Scientist: An arginine stands out on a loop at this site on the target, an EthD family reductase from Actinomycetes. Facing it is an 88-residue minibinder.

The target sequence is: MTGGVLIVESSPSSDRDTPAYHDWYQNTHIPEMLQIPGFVSARRLESLDGDTFLVIYEIEGDLEKAKAALGEAQSSGRLSRPEGVRLDPPPKVRYLRQLGG

The starting binder is: NVYVIYMAPKGKLYVLGANSTFVSDGEVEYPEIIAPEKDIDKVIDFLKSKGEKEVLIVFVTLDDEIIERVKKAFEDAGFKVIISYYTI

How do they meet?

Colleague: That arginine, target R81, forms a salt bridge with binder D64 and lies against binder L62 and Y85. The binder's last residue, I88, sits among the target's hydrophobic L6, V8, M33, L70 and V93. All structures and outcomes here are computed, and none is confirmed by experiment.

Scientist: What does L56S do, in the binder's fourth strand?

Colleague: It is predicted to boost binding. Leucine rests against target S75, whereas serine hydrogen-bonds to its backbone, so a polar group may suit this spot. Binder V58 and S84 also reach S75, although contacts with target L87 and P90 drop away. This becomes the working design.

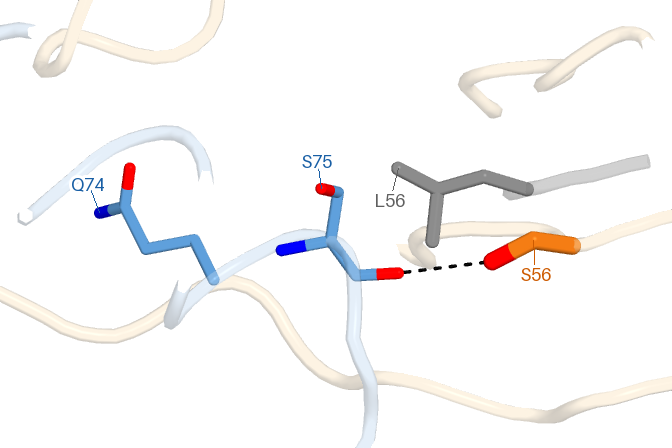
Binder edit L56S beside target Q74 and S75, with the old side chain gray, the new one orange and target residues blue. Throughout, dashed lines are the polar contacts of just the one model drawn; the text goes by what most predictions agree on, which may be fewer bonds.

Scientist: And S56R, with Y85W in the fifth strand and T87S in the tail?

Colleague: Together they are predicted to boost binding, and all are carried forward. R56 touches target S76 and shifts the backbone hydrogen bond there from S75. The broader ring of W85 keeps tyrosine's contacts with target R81 and P82 and adds S80. S87 loses threonine's contact with target H29 but retains W24, P82 and Q74. No single edit can take the credit.

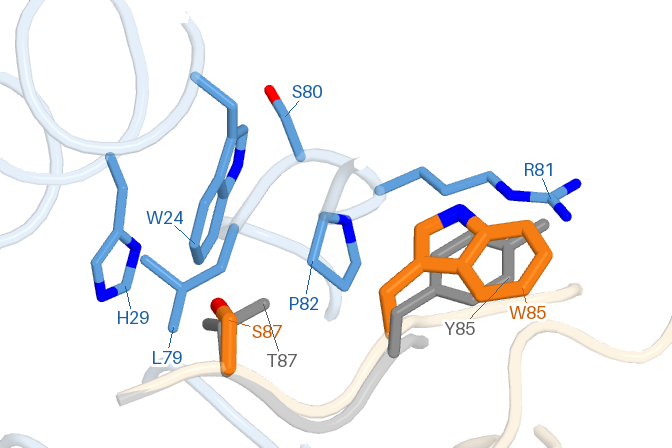
Binder edits T87S and Y85W with target W24, H29, S80, R81 and P82.

Scientist: What about L62R, in a binder loop?

Colleague: That is predicted to diminish binding sharply, so leucine stays. The backbone hydrogen bond to target R81 survives, but leucine's packing against R81 and P82 gives way to contact with target L87. The new positive charge also sits close to R81, making repulsion a likely cause.

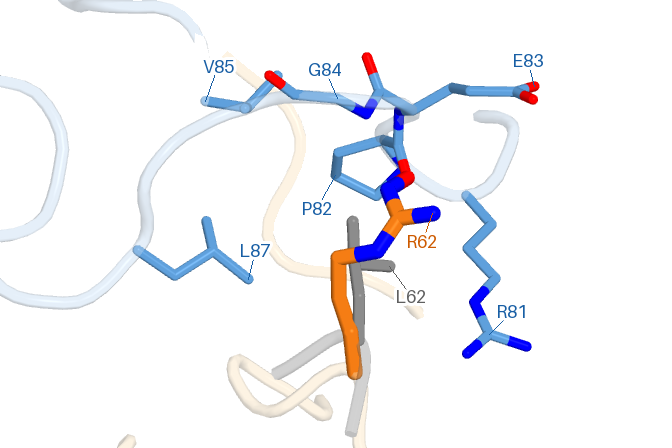
Binder edit L62R with target R81, P82 and L87.

Scientist: How does S84G fare, in the fifth strand?

Colleague: It is predicted to boost binding and joins the working design. Both serine and glycine only graze the target around Q74 and G77, so the explanation may lie nearby. Binder R56 trades its bond to the target S76 backbone for a salt bridge with E72 and a hydrogen bond to S75, which binder V4 now touches too. Removing the side chain perhaps lets these neighbors settle better, though the tail loses some contact.

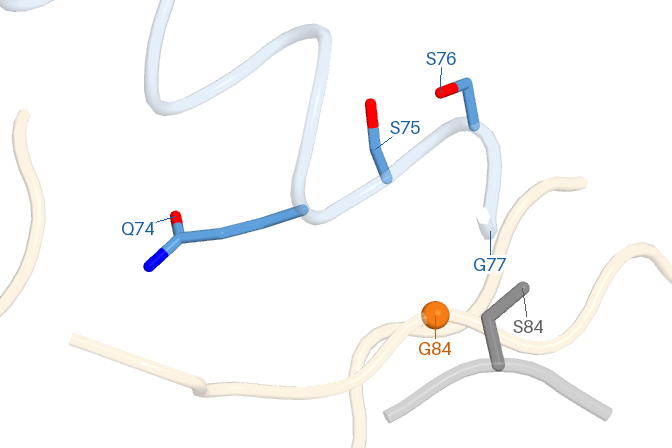
Binder edit S84G with target Q74, S75, S76 and G77.

Scientist: Suppose R56Q, L62G and S87D come together?

Colleague: That design is predicted to diminish binding greatly and is set aside. Q56 touches target S75 but has no salt bridge to E72. G62 keeps only its backbone bond to target R81. D87 loses serine's hydrogen bond to target S80 and brings a charge against W24, L79 and P82, a largely nonpolar patch. Any of these could contribute.

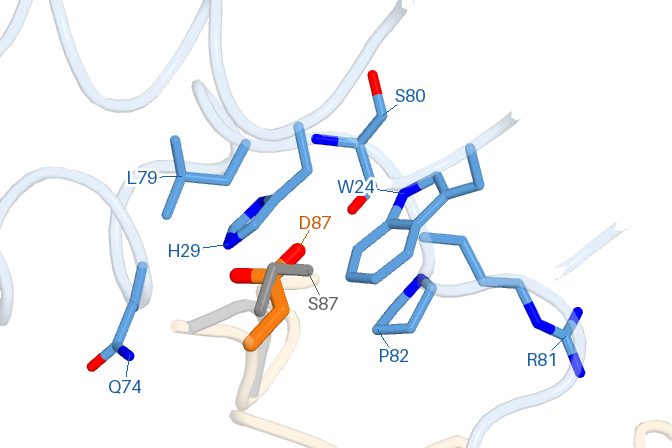
Binder edit S87D with target W24, H29, L79, S80 and P82.

Scientist: And R56V alone?

Colleague: It is predicted to diminish binding by a wide margin, so arginine remains. Valine still meets target S75, but loses the hydrogen bond there, the E72 salt bridge and the S76 contact. Binder V4 and I82 also lose hold of those serines. A short, nonpolar side chain seems poorly matched to this polar stretch of helix.

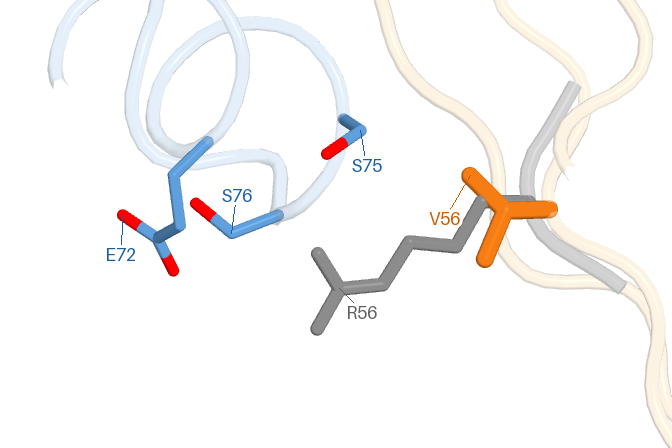
Binder edit R56V with target E72, S75 and S76.

Scientist: What happens with I33F in the third strand, A73V in the second helix and I88V at the tip?

Colleague: The combination is predicted to diminish binding and is dropped. Binder positions 33 and 73 have no lasting target contact before or after. V88 keeps the backbone hydrogen bonds to target H29 and Y57 but, being a carbon smaller, no longer reaches L6 or L70. That might matter, as might changes within the binder's fold.

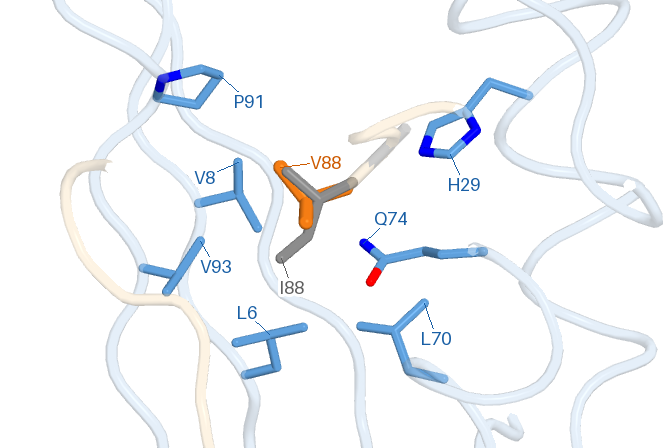
Binder edit I88V with target L6, V8, H29, L70 and V93.

Scientist: What if A73V and I88V come with V2R, near the binder's beginning, instead?

Colleague: Predicted binding is about level with the working design, which stays. Positions 2 and 73 remain off the interface, and V88 again loses target L6 and L70. So valine can be tolerated at the tip. The previous decline may involve I33F, though the contacts don't show how.

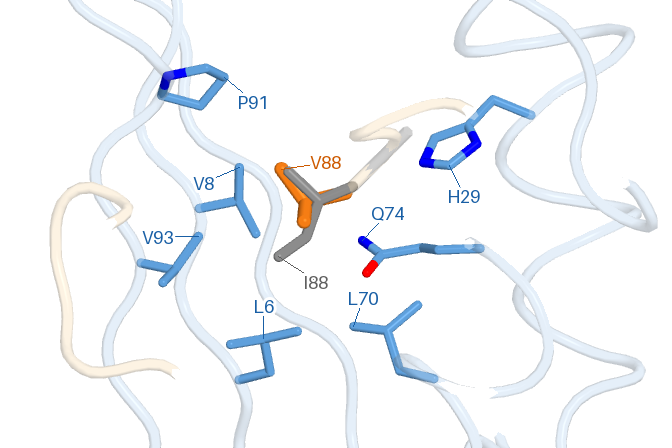
Binder edit I88V amid target L6, V8, L70, P91 and V93.

Scientist: Back in the loop, what does L62N do?

Colleague: It leaves predicted binding essentially unchanged and isn't adopted. Asparagine gives up leucine's packing against target R81 and P82, keeps the backbone bond and the touch on target L87, and adds a hydrogen bond to R81. A neutral amide can accept such a bond from arginine, which plausibly offsets the loss.

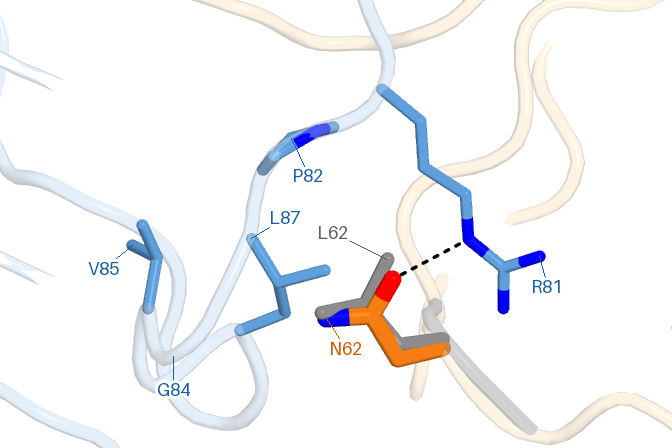
Binder edit L62N with target R81, P82 and L87.

Scientist: How about V4Q in the first strand, R56S, and T61M in a loop?

Colleague: They are predicted to diminish binding, and none is kept. Q4 only brushes target S75, where valine sat snugly, and M61 loses threonine's faint contact with target L87. S56 bonds to the target S75 backbone but cannot replace the E72 salt bridge. That loss is a reasonable suspect, although it isn't isolated here.

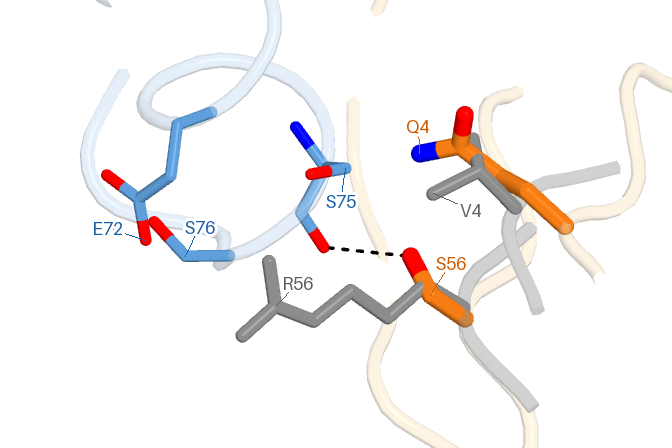
Binder edits R56S and V4Q with target E72, S75 and S76.

Scientist: And G26S in a loop, I83H in the fifth strand, and I88L?

Colleague: Binding is predicted to stay much the same, and the working design stands. S26 loses glycine's glancing contact with target P90, while position 83 skims target G77 either way. L88 keeps target V8, P91 and V93 but misses L6 and L70, and binder W85 loses a backbone bond to target Q74. The pocket seems to accept some variety in hydrophobic shape.

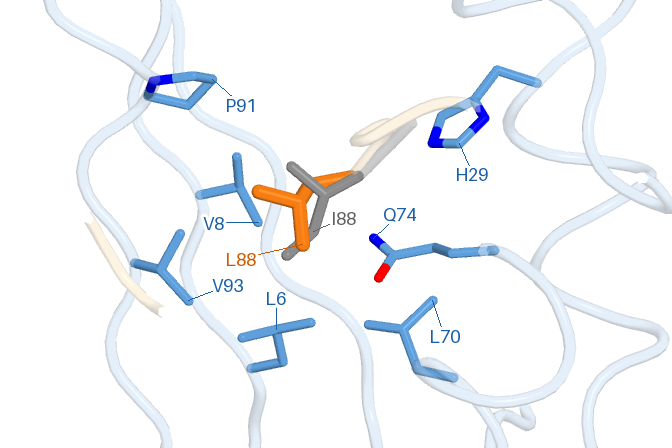
Binder edit I88L with target L6, V8, L70, P91 and V93.

Scientist: What does the loop edit P9L do?

Colleague: It is predicted to diminish binding, so proline stays. Proline leans on target D88, and leucine adds target L87 and P90, so the contacts don't explain the decline. Proline's rigid ring may help hold the binder's loop in shape.

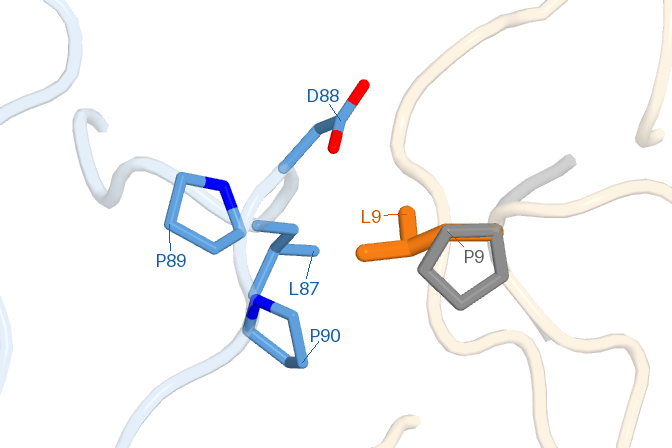
Binder edit P9L with target L87, D88, P89 and P90.

Scientist: What of R56K, G84S and I88V together?

Colleague: This design is predicted to diminish binding and is left behind. Lysine keeps the positive charge, yet makes no salt bridge with target E72 and scarcely reaches S75. S84 gains hydrogen bonds to the target backbone at S75 and G77, but reverses a favorable edit. V88 again misses target L6 and L70. Their shares can't be separated.

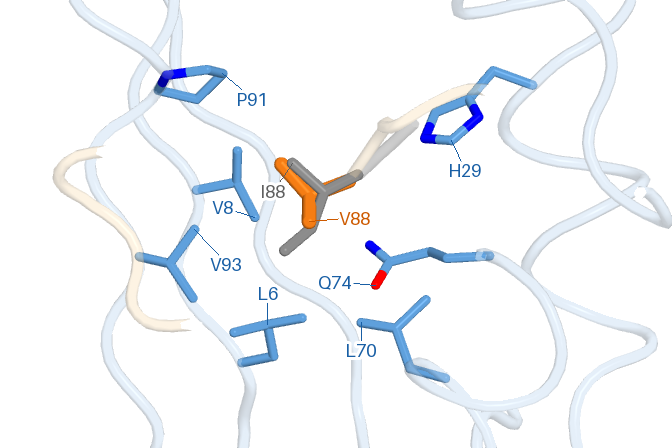
Binder edit I88V with target L6, V8, L70, Q74 and V93.

Scientist: And V4Q and R56D, with D64E in the second helix?

Colleague: They are predicted to diminish binding steeply and are discarded. E64 preserves the salt bridge with target R81, while Q4 loses target S75. D56 has only marginal contact with S75 and puts a negative charge where arginine paired with target E72. That reversal is a plausible cause, though it doesn't come alone.

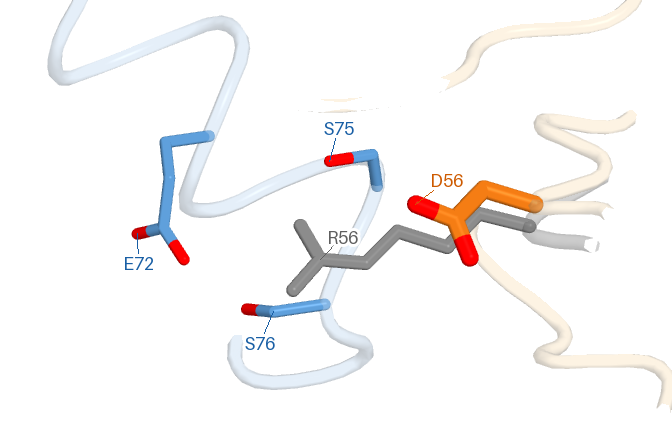
Binder edit R56D with target E72, S75 and S76.

Scientist: How does the loop edit S24N fare alongside S87E and I88L?

Colleague: The set is predicted to diminish binding severely and isn't kept. In the working design, S24 skirts target K92 and V93, S87 lies against target W24 and L79, and I88 occupies the pocket. The edited binder can't be placed reliably, so its contacts are unknown. Since I88L is tolerated in another design, I tentatively suspect the larger, charged glutamate.

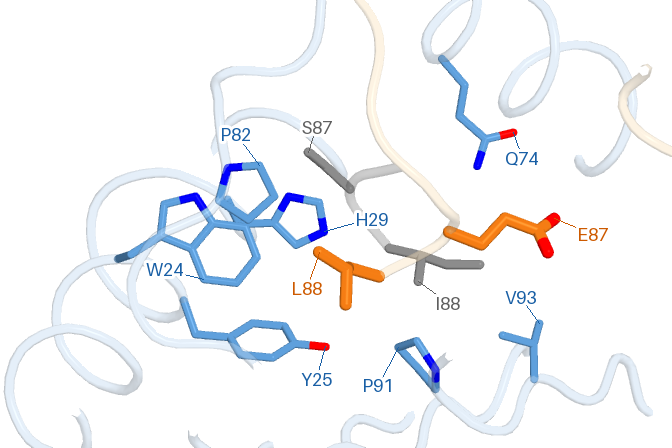
Binder edits I88L and S87E with target W24, Y25, H29, P82 and V93.

Scientist: What about R56H by itself?

Colleague: Histidine is predicted to diminish binding, so arginine is retained. H56 hydrogen-bonds to the target S75 backbone but loses the E72 salt bridge and the packing along S75 and S76. Keeping a polar bond may be why it costs less than valine.

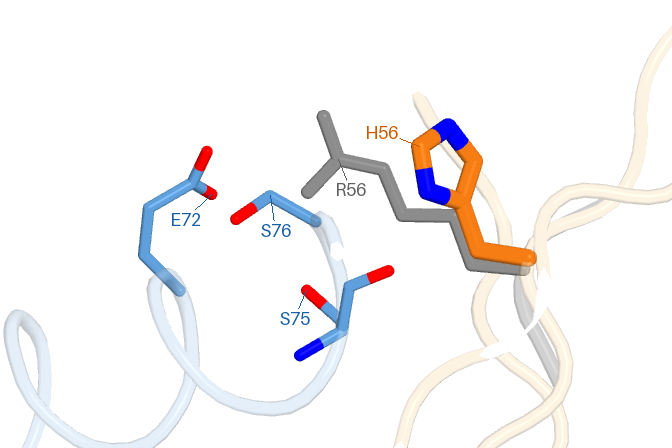
Binder edit R56H with target E72, S75 and S76.

Scientist: And D25Y, in a binder loop?

Colleague: It makes no appreciable difference to predicted binding and isn't carried forward. Aspartate hardly reaches target P90, whereas tyrosine lies against it. Aromatic rings often pair well with proline, but this contact seems to add little.

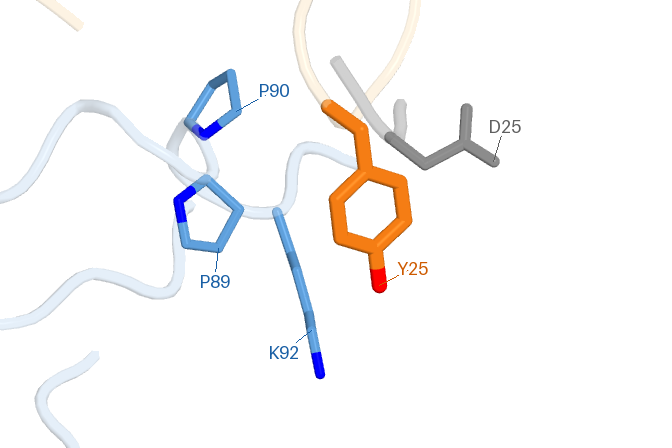
Binder edit D25Y with target P89, P90 and K92.

Scientist: Which design comes out best overall?

Colleague: The working design, carrying L56R, S84G, Y85W and T87S relative to the start. Together these are predicted to boost binding greatly, and the interface is modelled with confidence.

Its sequence is: NVYVIYMAPKGKLYVLGANSTFVSDGEVEYPEIIAPEKDIDKVIDFLKSKGEKEVRIVFVTLDDEIIERVKKAFEDAGFKVIIGWYSI

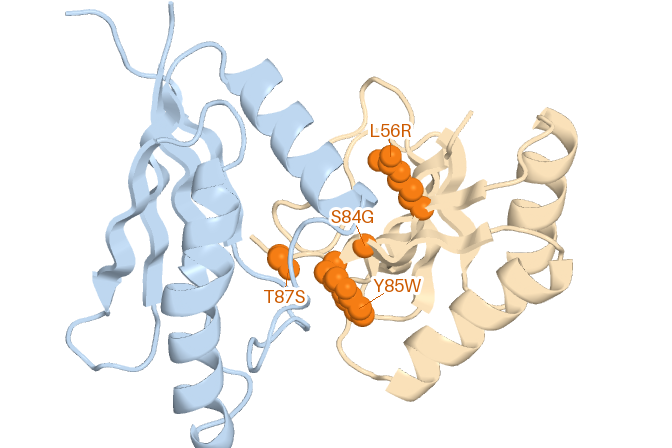
The whole final complex, with the target pale blue, the binder pale orange and side chains that differ from the start as orange spheres.

Scientist: So what does this target want from a binder?

Colleague: The predictions favor arginine at binder position 56, reaching target E72 and S75, with glycine at 84. Around target R81, they favor a design with an acid at 64, an aromatic ring at 85, and leucine or a neutral hydrogen-bonding asparagine at 62. In the tail, they point to a small, uncharged residue at 87 beside target W24, and an aliphatic one at 88 that meets target V8 and V93 while its backbone bonds to H29 and Y57. Proline is preferred to leucine at binder position 9.

They argue against a positive charge at 62 and against replacing arginine at 56, especially with valine. Acids at 56 or 87 also look best avoided, although that evidence comes only from combined edits.